The surface this nanobody covers runs across a helix, several strands and the loops beside them, mixing aromatic rings with charged side chains. It belongs to a bacterial YgiT-type zinc finger domain-containing protein, possibly just one domain of it. Every structure and binding effect described here is predicted by computation, not measured.

Target: MMTQCYFCKGKVMRQKVKVDFRWGTKLKVIESVPAGVCQQCGEKYFDSAVYKAMEKLASSRAKPAARLTVDVMKFKMGGAQ

Starting nanobody: QVQLVESGGGLVQAGGSLRLSCAASGSISSISEAGWYRQAPGKERELVAAINSYGGTEYADSVKGRFTISRDNAKNTVYLQMNSLKPEDTAVYYCNFHVALLVGDFVRPGEYWGKGTPVTVSS

Backbone model:
């Protein structure tokens, strides 16, 4: 297991993470993904097999465990005008 | 350090065709997902076409049947074949790659955008 971040040299710890997987107009959240996570900068590292499994799952028509409602907000300066 | 280089844009008459290319340079393991987006002046960037690593595609309704996205994994290149072009297709076209970057024995995801290639369709 990697123990030192390639970018910032911080400590990398094994964690389960959520991954936002976006392609086209689709956004899928993949939960419980094993990763190395840099404790200093937050960079995430995956075993190649884990990454391939995420790609396959994100591209599949598998029944989702849950559905999220997500607000789409249009930016404007000041918010209350 | 990954760079995306778009090519194939330009000026074309309505009804004509163009083929856009987007090639990735640098150290990538693979392209997970790729897409073409476009932005006309004063408008937001919109999806045109997307392709995943398993051959799945998505198209904007306005381009279905006229545009085809494809990929050549050996060249780390994605293409957009644009047929039956209309003045409404005039925009700057941007490619977007989601890649698997090799870092030692591990992979990290990366996202990259091209600088854009202008397409003008005259009537």
């Amino acid at each position: 297991m990697m123990t030192q971040c390639y970018f910032c040299k911080g400590k990398v710890m094994r964690q389960k993470v959520k991954v936002d997987f976006r392609w086209g107009t689709k956004l899928k959240v993949i939960e419980s993904v094993p990763a190395g996570v840099c404790q200093q900068c937050g960079e995430k590292y995956f075993d190649s097999a884990v990454y391939k499994a995420m790609e396959k799952l994100a591209s599949s028509r598998a029944k989702p465990a849950a559905r999220l409602t997500v607000d789409v907000m249009k930016f404007k300066m000041g918010g209350a005008q | 350090q990954v760079q995306l280089v778009e090519s194939g844009g330009g000026l074309v008459q309505a009804g004509g065709s163009l083929r856009l290319s987007c090639a990735a340079s640098g150290s990538i393991s693979s392209i997970s997902e790729a897409g073409w987006y476009r932005q006309a002046p004063g408008k937001e960037r919109e999806l045109v076409a997307a392709i995943n690593s398993y051959g799945g595609t998505e198209y904007a309704d306005s381009v279905k049947g006229r545009f085809t996205i494809s990929r050549d994994n050996a060249k780390n290149t994605v293409y957009l074949q644009m047929n039956s072009l209309k003045p409404e297709d005039t925009a700057v076209y941007y490619c977007n790659f989601h890649v698997a970057l090799l870092v030692g024995d591990f992979v990290r995801p990366g996202e990259y955008w091209g600088k854009g290639t202008p397409v003008t369709v005259s009537s």

Numbering is sequential along each chain, not by an antibody scheme. All mutations are in the binder, and each variant is built on and compared with the running best, initially the starting nanobody.

Q: What do p.Glu33Ser in CDR1 and p.Ser53Ala in CDR2 do?

A: The variant scores above the start and becomes the running best. Glu33 lay against target Phe21 and Trp23, while serine keeps only Trp23. Removing a charge from beside these rings may help, though the mutations are not separated. Position 53 skims target Glu55 either way, and the salt bridge from framework Glu44 to target Lys74 disappears.

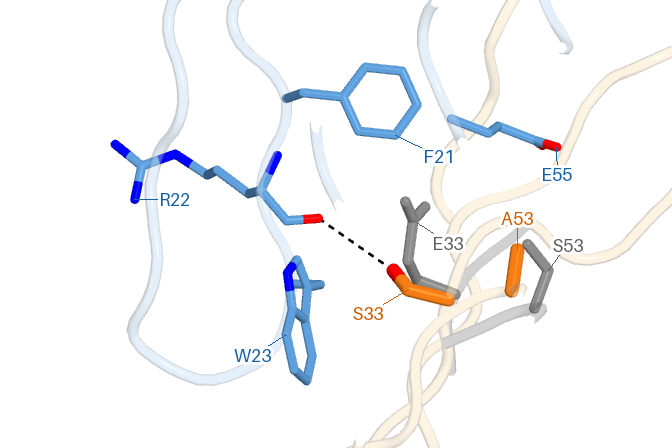
p.Glu33Ser and p.Ser53Ala, old side chains gray and new ones orange, with target Phe21, Arg22, Trp23 and Glu55 in blue. Each close-up shows one of several predicted models, with close polar atoms joined by dashes; the description keeps to bonds found in a majority of the models.

Q: How does CDR2 take p.Asn52Leu, p.Ala53Asp and p.Glu58Tyr?

A: This variant scores far below the running best, with no reliable placement on the target. Asn52 had rested on target Trp23, and Glu58 had hydrogen-bonded to target Thr25 and paired with Lys26. Tyrosine cannot form that salt bridge, and Asp53 might repel target Glu55.

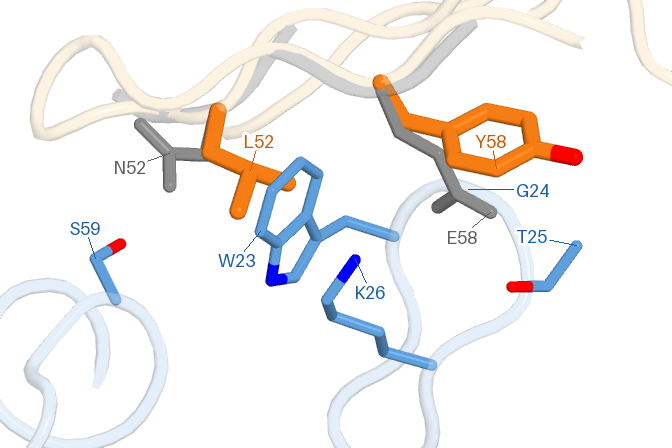
p.Glu58Tyr and p.Asn52Leu laid onto the earlier design's pose, near target Trp23, Thr25 and Lys26.

Q: What about p.Ile51Met in CDR2 with p.Phe106Ile in CDR3?

A: It scores below the running best. Position 51 only grazes target Trp23 in both forms. Phe106 touched target Met1, Met2, Phe46 and Asp47, whereas isoleucine meets Tyr45 and Asp47. Other contacts come and go without clearly explaining the drop.

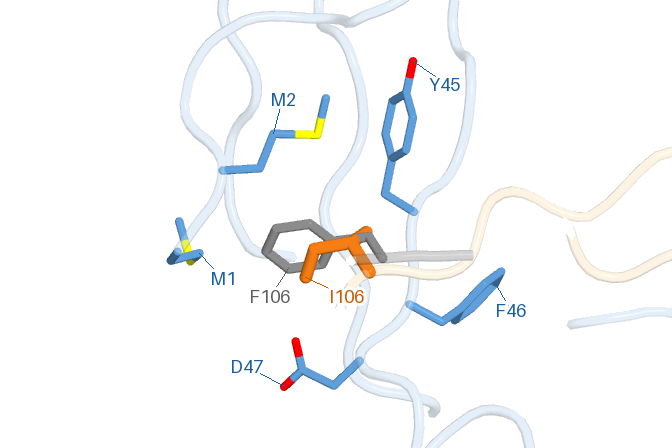
p.Phe106Ile with target Met1, Met2, Tyr45, Phe46 and Asp47.

Q: And p.Gly56Ser in CDR2 with p.Phe106Gly?

A: Scoring above the running best, this pair is carried forward. Ser56 settles against target Trp23, which glycine hardly reached. Gly106 gives up the ring's contacts, but binder Arg108 gains target Tyr45 and the bridge to Lys74 returns. Better cover of Trp23 or a more flexible CDR3 could be responsible.

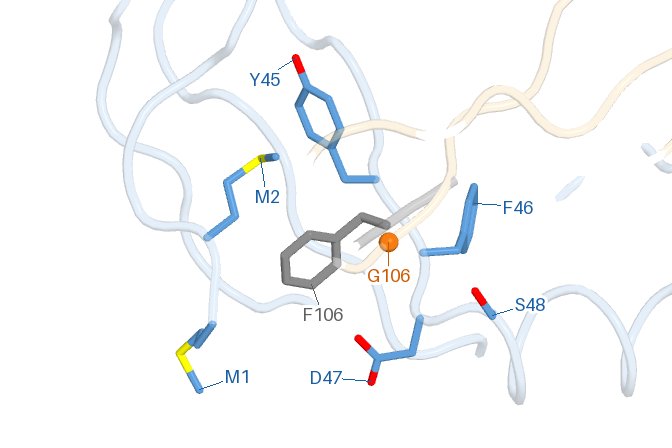
p.Phe106Gly with target Met1, Met2, Phe46 and Ser48.

Q: What comes of p.Ser32Asn in CDR1 and p.Pro109Leu in CDR3?

A: The variant scores level with the running best, which stays. Position 32 trades target Tyr51 and a hydrogen bond to Glu55 for Phe21. Leucine, nonpolar like proline, lies against the same target rings, Phe46 and Tyr51.

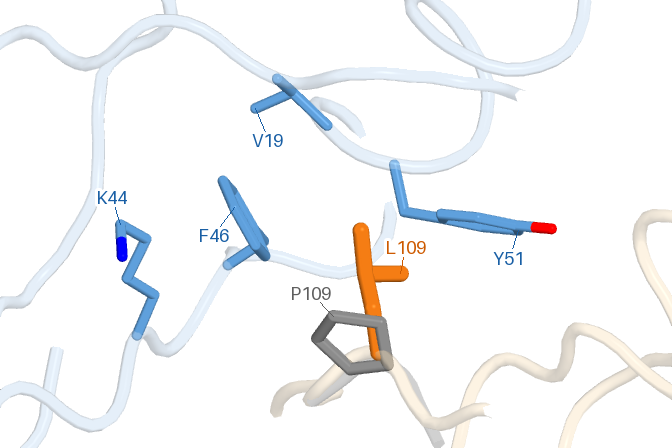
p.Pro109Leu with target Val19, Lys44, Phe46 and Tyr51.

Q: Suppose p.Pro109Leu comes with p.Ala53Ser and p.Tyr54Gly in CDR2?

A: No real change results, and nothing is kept. Position 53 stays against target Glu55, and Leu109 holds both rings. Tyr54 had covered target Glu55, Lys56 and Ser59, while glycine just brushes Ser59, suggesting that this tyrosine is dispensable.

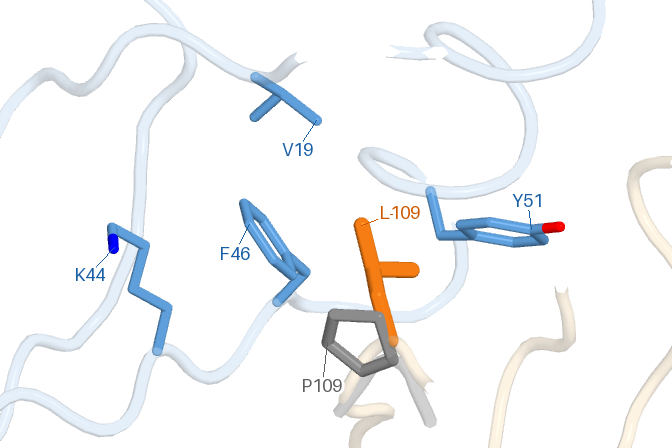
p.Pro109Leu beside target Phe46 and Tyr51.

Q: How do p.Asn52Phe and p.Glu58Tyr fare?

A: They score far below the running best, and the complex cannot be modelled with confidence. Phenylalanine cannot make Asn52's hydrogen bond to target Ser59, and tyrosine lacks Glu58's charge for target Lys26. Either ring might also crowd the region around target Trp23.

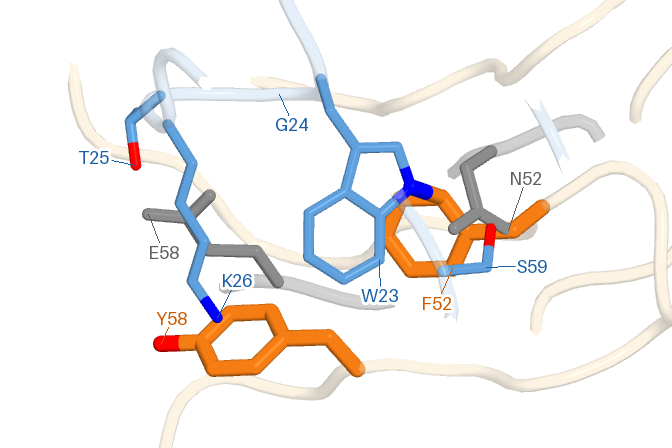
p.Glu58Tyr and p.Asn52Phe with target Trp23, Thr25, Lys26 and Ser59.

Q: What happens with p.Tyr54Ser and p.Pro109Phe?

A: The pair scores below the running best. Ser54 retains only a faint contact with target Ser59. Phe109 adds target Val19, Phe21 and Met54 to the two rings proline touched, while binder Arg108 loses target Tyr45. Since glycine at 54 was tolerated, the bulk at 109 is the likelier cause.

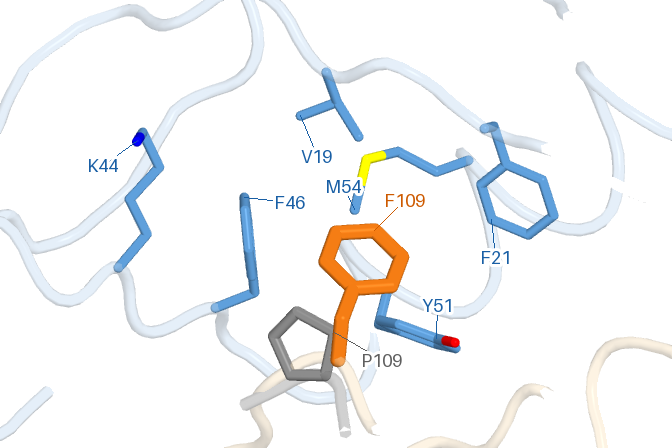
p.Pro109Phe among target Val19, Phe21, Phe46, Tyr51 and Met54.

Q: Where do p.Ser56Val and, in CDR3, p.Arg108Glu land?

A: They score far below the running best, leaving the binder's position uncertain. Arg108 had lain along target Phe7 and Tyr45 and formed a salt bridge with Glu43, so glutamate would probably set like charges together. Branched valine, replacing serine against target Trp23, may also contribute.

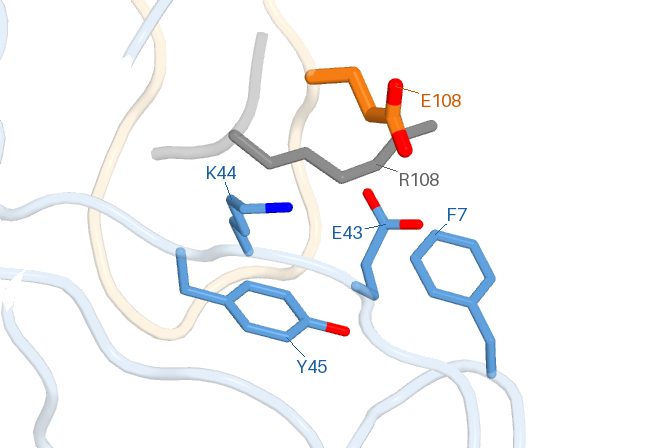
p.Arg108Glu with target Phe7, Glu43 and Tyr45.

Q: What follows from p.Glu58Thr and, in CDR3, p.Ala100Val?

A: The score is about even, so the running best stands. Thr58 loses the bonds to target Thr25 and Lys26, and Val100 touches target Tyr51 as alanine did. Binder Asp105 gains hydrogen bonds to the backbone of target Met1 and Met2, perhaps compensating. Glu58's salt bridge appears not to be essential.

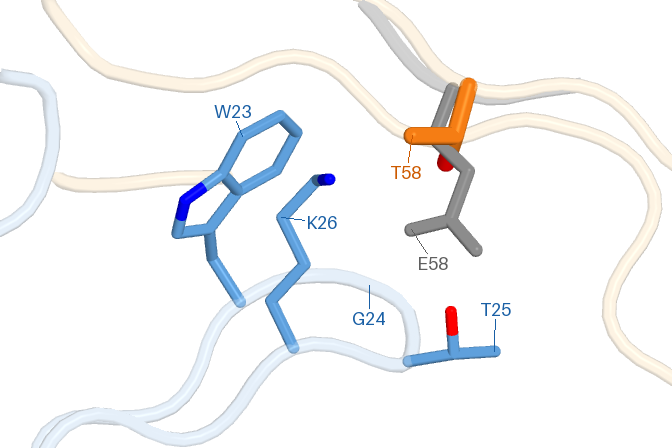
p.Glu58Thr with target Trp23, Gly24, Thr25 and Lys26.

Q: And p.Asn52Thr together with p.Arg108Glu?

A: This scores far below the running best, without a dependable docked structure. Both far-below variants with Glu108 fit the idea of repulsion from target Glu43. However, this one also replaces Asn52 beside target Trp23 and Ser59, so the charge reversal is not isolated.

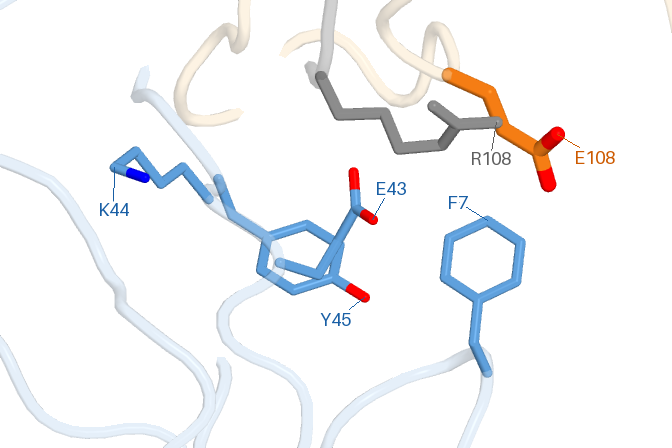
p.Arg108Glu laid onto the earlier design's pose, near target Phe7, Glu43 and Tyr45.

Q: What if p.Gly106Phe accompanies p.Pro109Leu?

A: The variant ties, roughly, with the running best and is not adopted. The restored ring reaches target Met1, Met2, Tyr45, Phe46 and Asp47, while Leu109 keeps proline's partners. Binder Val107 loses its side-on contact with target Phe46, and the extra contacts bring no net predicted benefit.

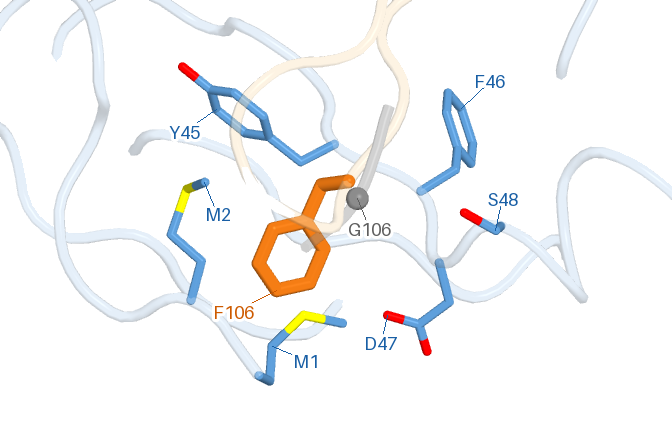
p.Gly106Phe with target Met1, Met2, Tyr45, Phe46 and Asp47.

Q: How about p.Ser29Phe in CDR1, with p.Tyr54Ala and p.Pro109Leu?

A: This trio scores above the running best and replaces it. Ser29 had no stable contact, but phenylalanine lies on the target helix at Ser48, Tyr51 and Lys52. Binder Ser30 now touches Tyr51 and hydrogen-bonds to target Glu55. Ala54 sheds most of tyrosine's contacts, and Leu109 preserves proline's. The new cover of the helix is a plausible explanation, though Phe29 is never tested alone.

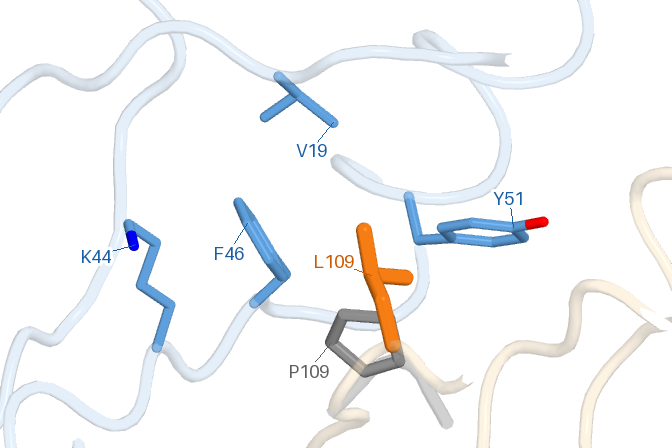
p.Pro109Leu near target Val19, Phe46 and Tyr51.

Q: What is the effect of p.Ser32Asn with p.Ala53Ser?

A: Together they score below the running best. Asn32 keeps target Phe21, adds Tyr51 and bonds to the Arg22 backbone, while Ser53 meets target Trp23 and bonds to Glu55. But binder Ser33 loses its own bond to Arg22, and binder Leu47 and Ala50 leave target Gly24 and Trp23. The new polar contacts may displace better ones.

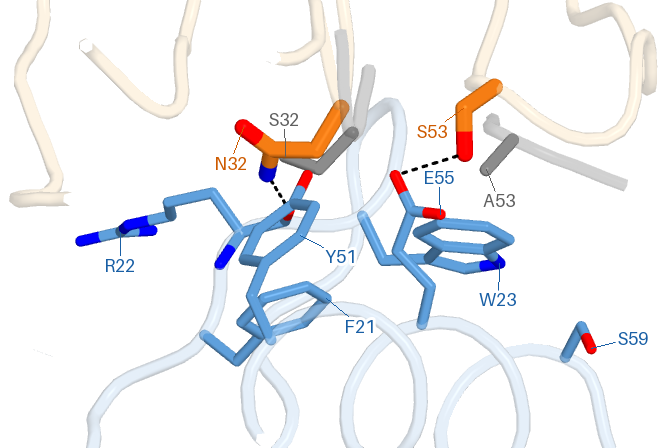
p.Ser32Asn and p.Ala53Ser with target Phe21, Arg22, Trp23 and Glu55.

Q: What do p.Ala100Val and p.Leu109Val do?

A: The variant scores far below the running best. Both valines touch target Tyr51, but position 109 no longer reaches Phe46, and binder Phe29 and Ser30 lose Tyr51. Val100 was tolerated earlier, so suspicion falls on Val109, whose shape may not span both rings.

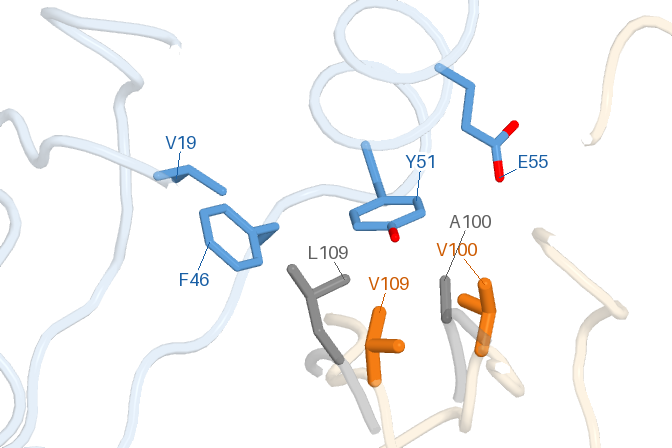
p.Leu109Val and p.Ala100Val with target Val19, Phe46 and Tyr51.

Q: And p.Ser32Asn and p.Ala53Ser, joined by p.Leu101Val in CDR3?

A: These score below the running best, as the pair did alone. Position 101 makes no lasting target contact with either side chain. Asn32 and Ser53 repeat their new bonds, and the same contacts with target Arg22, Trp23 and Gly24 are lost.

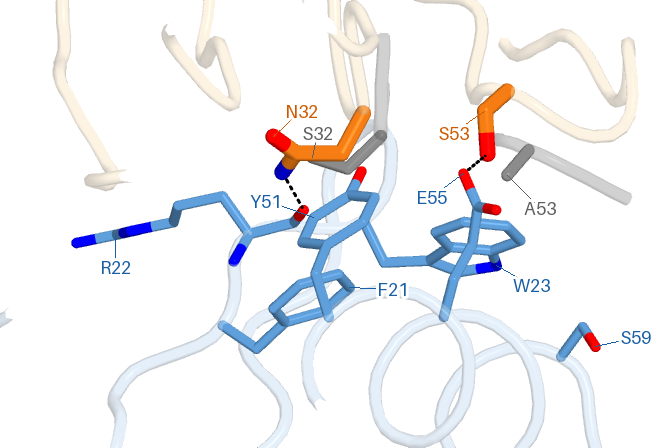
p.Ser32Asn and p.Ala53Ser near target Arg22, Trp23, Tyr51 and Glu55.

Q: How does p.Ser30Trp in CDR1 combine with p.Leu109Val?

A: The combination scores far below the running best. Trp30 keeps serine's contacts with target Tyr51 and Glu55, but neighbouring Phe29 comes off the helix entirely, possibly crowded out. Val109 again misses target Phe46.

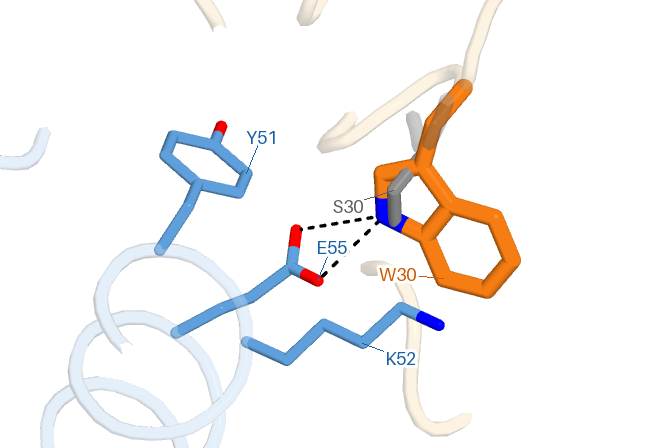
p.Ser30Trp with target Tyr51, Lys52 and Glu55.

Q: What about p.Ser30Trp with p.Ala50Trp in CDR2?

A: It scores far below the running best. Trp30 again retains serine's partners. Ala50 sat against target Trp23, whereas tryptophan lies on Gly24 and Thr25, and binder Ser32, Ser33 and Leu47 each lose a contact. The site may be too tight for so large a ring.

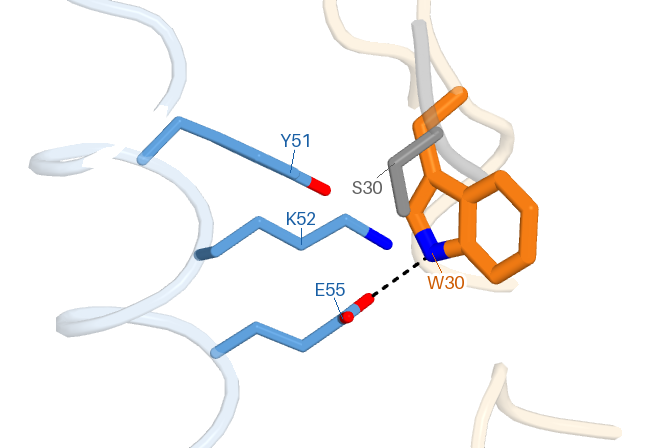
p.Ser30Trp beside target Tyr51 and Glu55.

The overall best carries p.Ser29Phe, p.Glu33Ser, p.Ser53Ala, p.Tyr54Ala, p.Gly56Ser, p.Phe106Gly and p.Pro109Leu. It scores far above the start, with a confidently predicted interface.

Final nanobody: QVQLVESGGGLVQAGGSLRLSCAASGSIFSISSAGWYRQAPGKERELVAAINAAGSTEYADSVKGRFTISRDNAKNTVYLQMNSLKPEDTAVYYCNFHVALLVGDGVRLGEYWGKGTPVTVSS

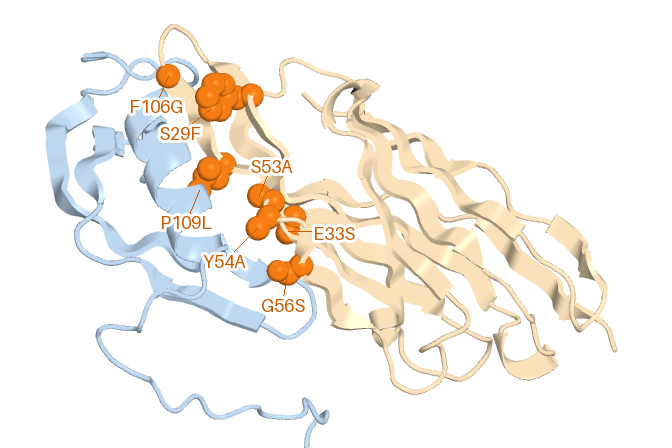
The whole final complex, target pale blue and binder pale orange, with side chains that differ from the start as orange spheres.

The predictions favor a binder that covers two aromatic patches, although every mutation was tested in combination. Around target Phe46 and Tyr51, they favor an aromatic ring at binder position 29, serine at 30, and leucine or proline at 109, with Val107 pairing backbone to backbone with Phe46. Around target Phe21 and Trp23, they favor compact, uncharged binder residues: Ser32, Ser33, Ala50, Asn52 and Ser56.

Opposite charges complete the modelled interface, with binder Arg108 facing target Glu43, binder Glu44 facing Lys74, and the apparently more replaceable Glu58 facing Lys26. Binder positions 54 and 106 need no large side chain. The predictions argue against glutamate at 108, valine or phenylalanine at 109, tryptophan at 30 or 50, Asn32 paired with Ser53, and replacing Asn52 alongside Tyr58.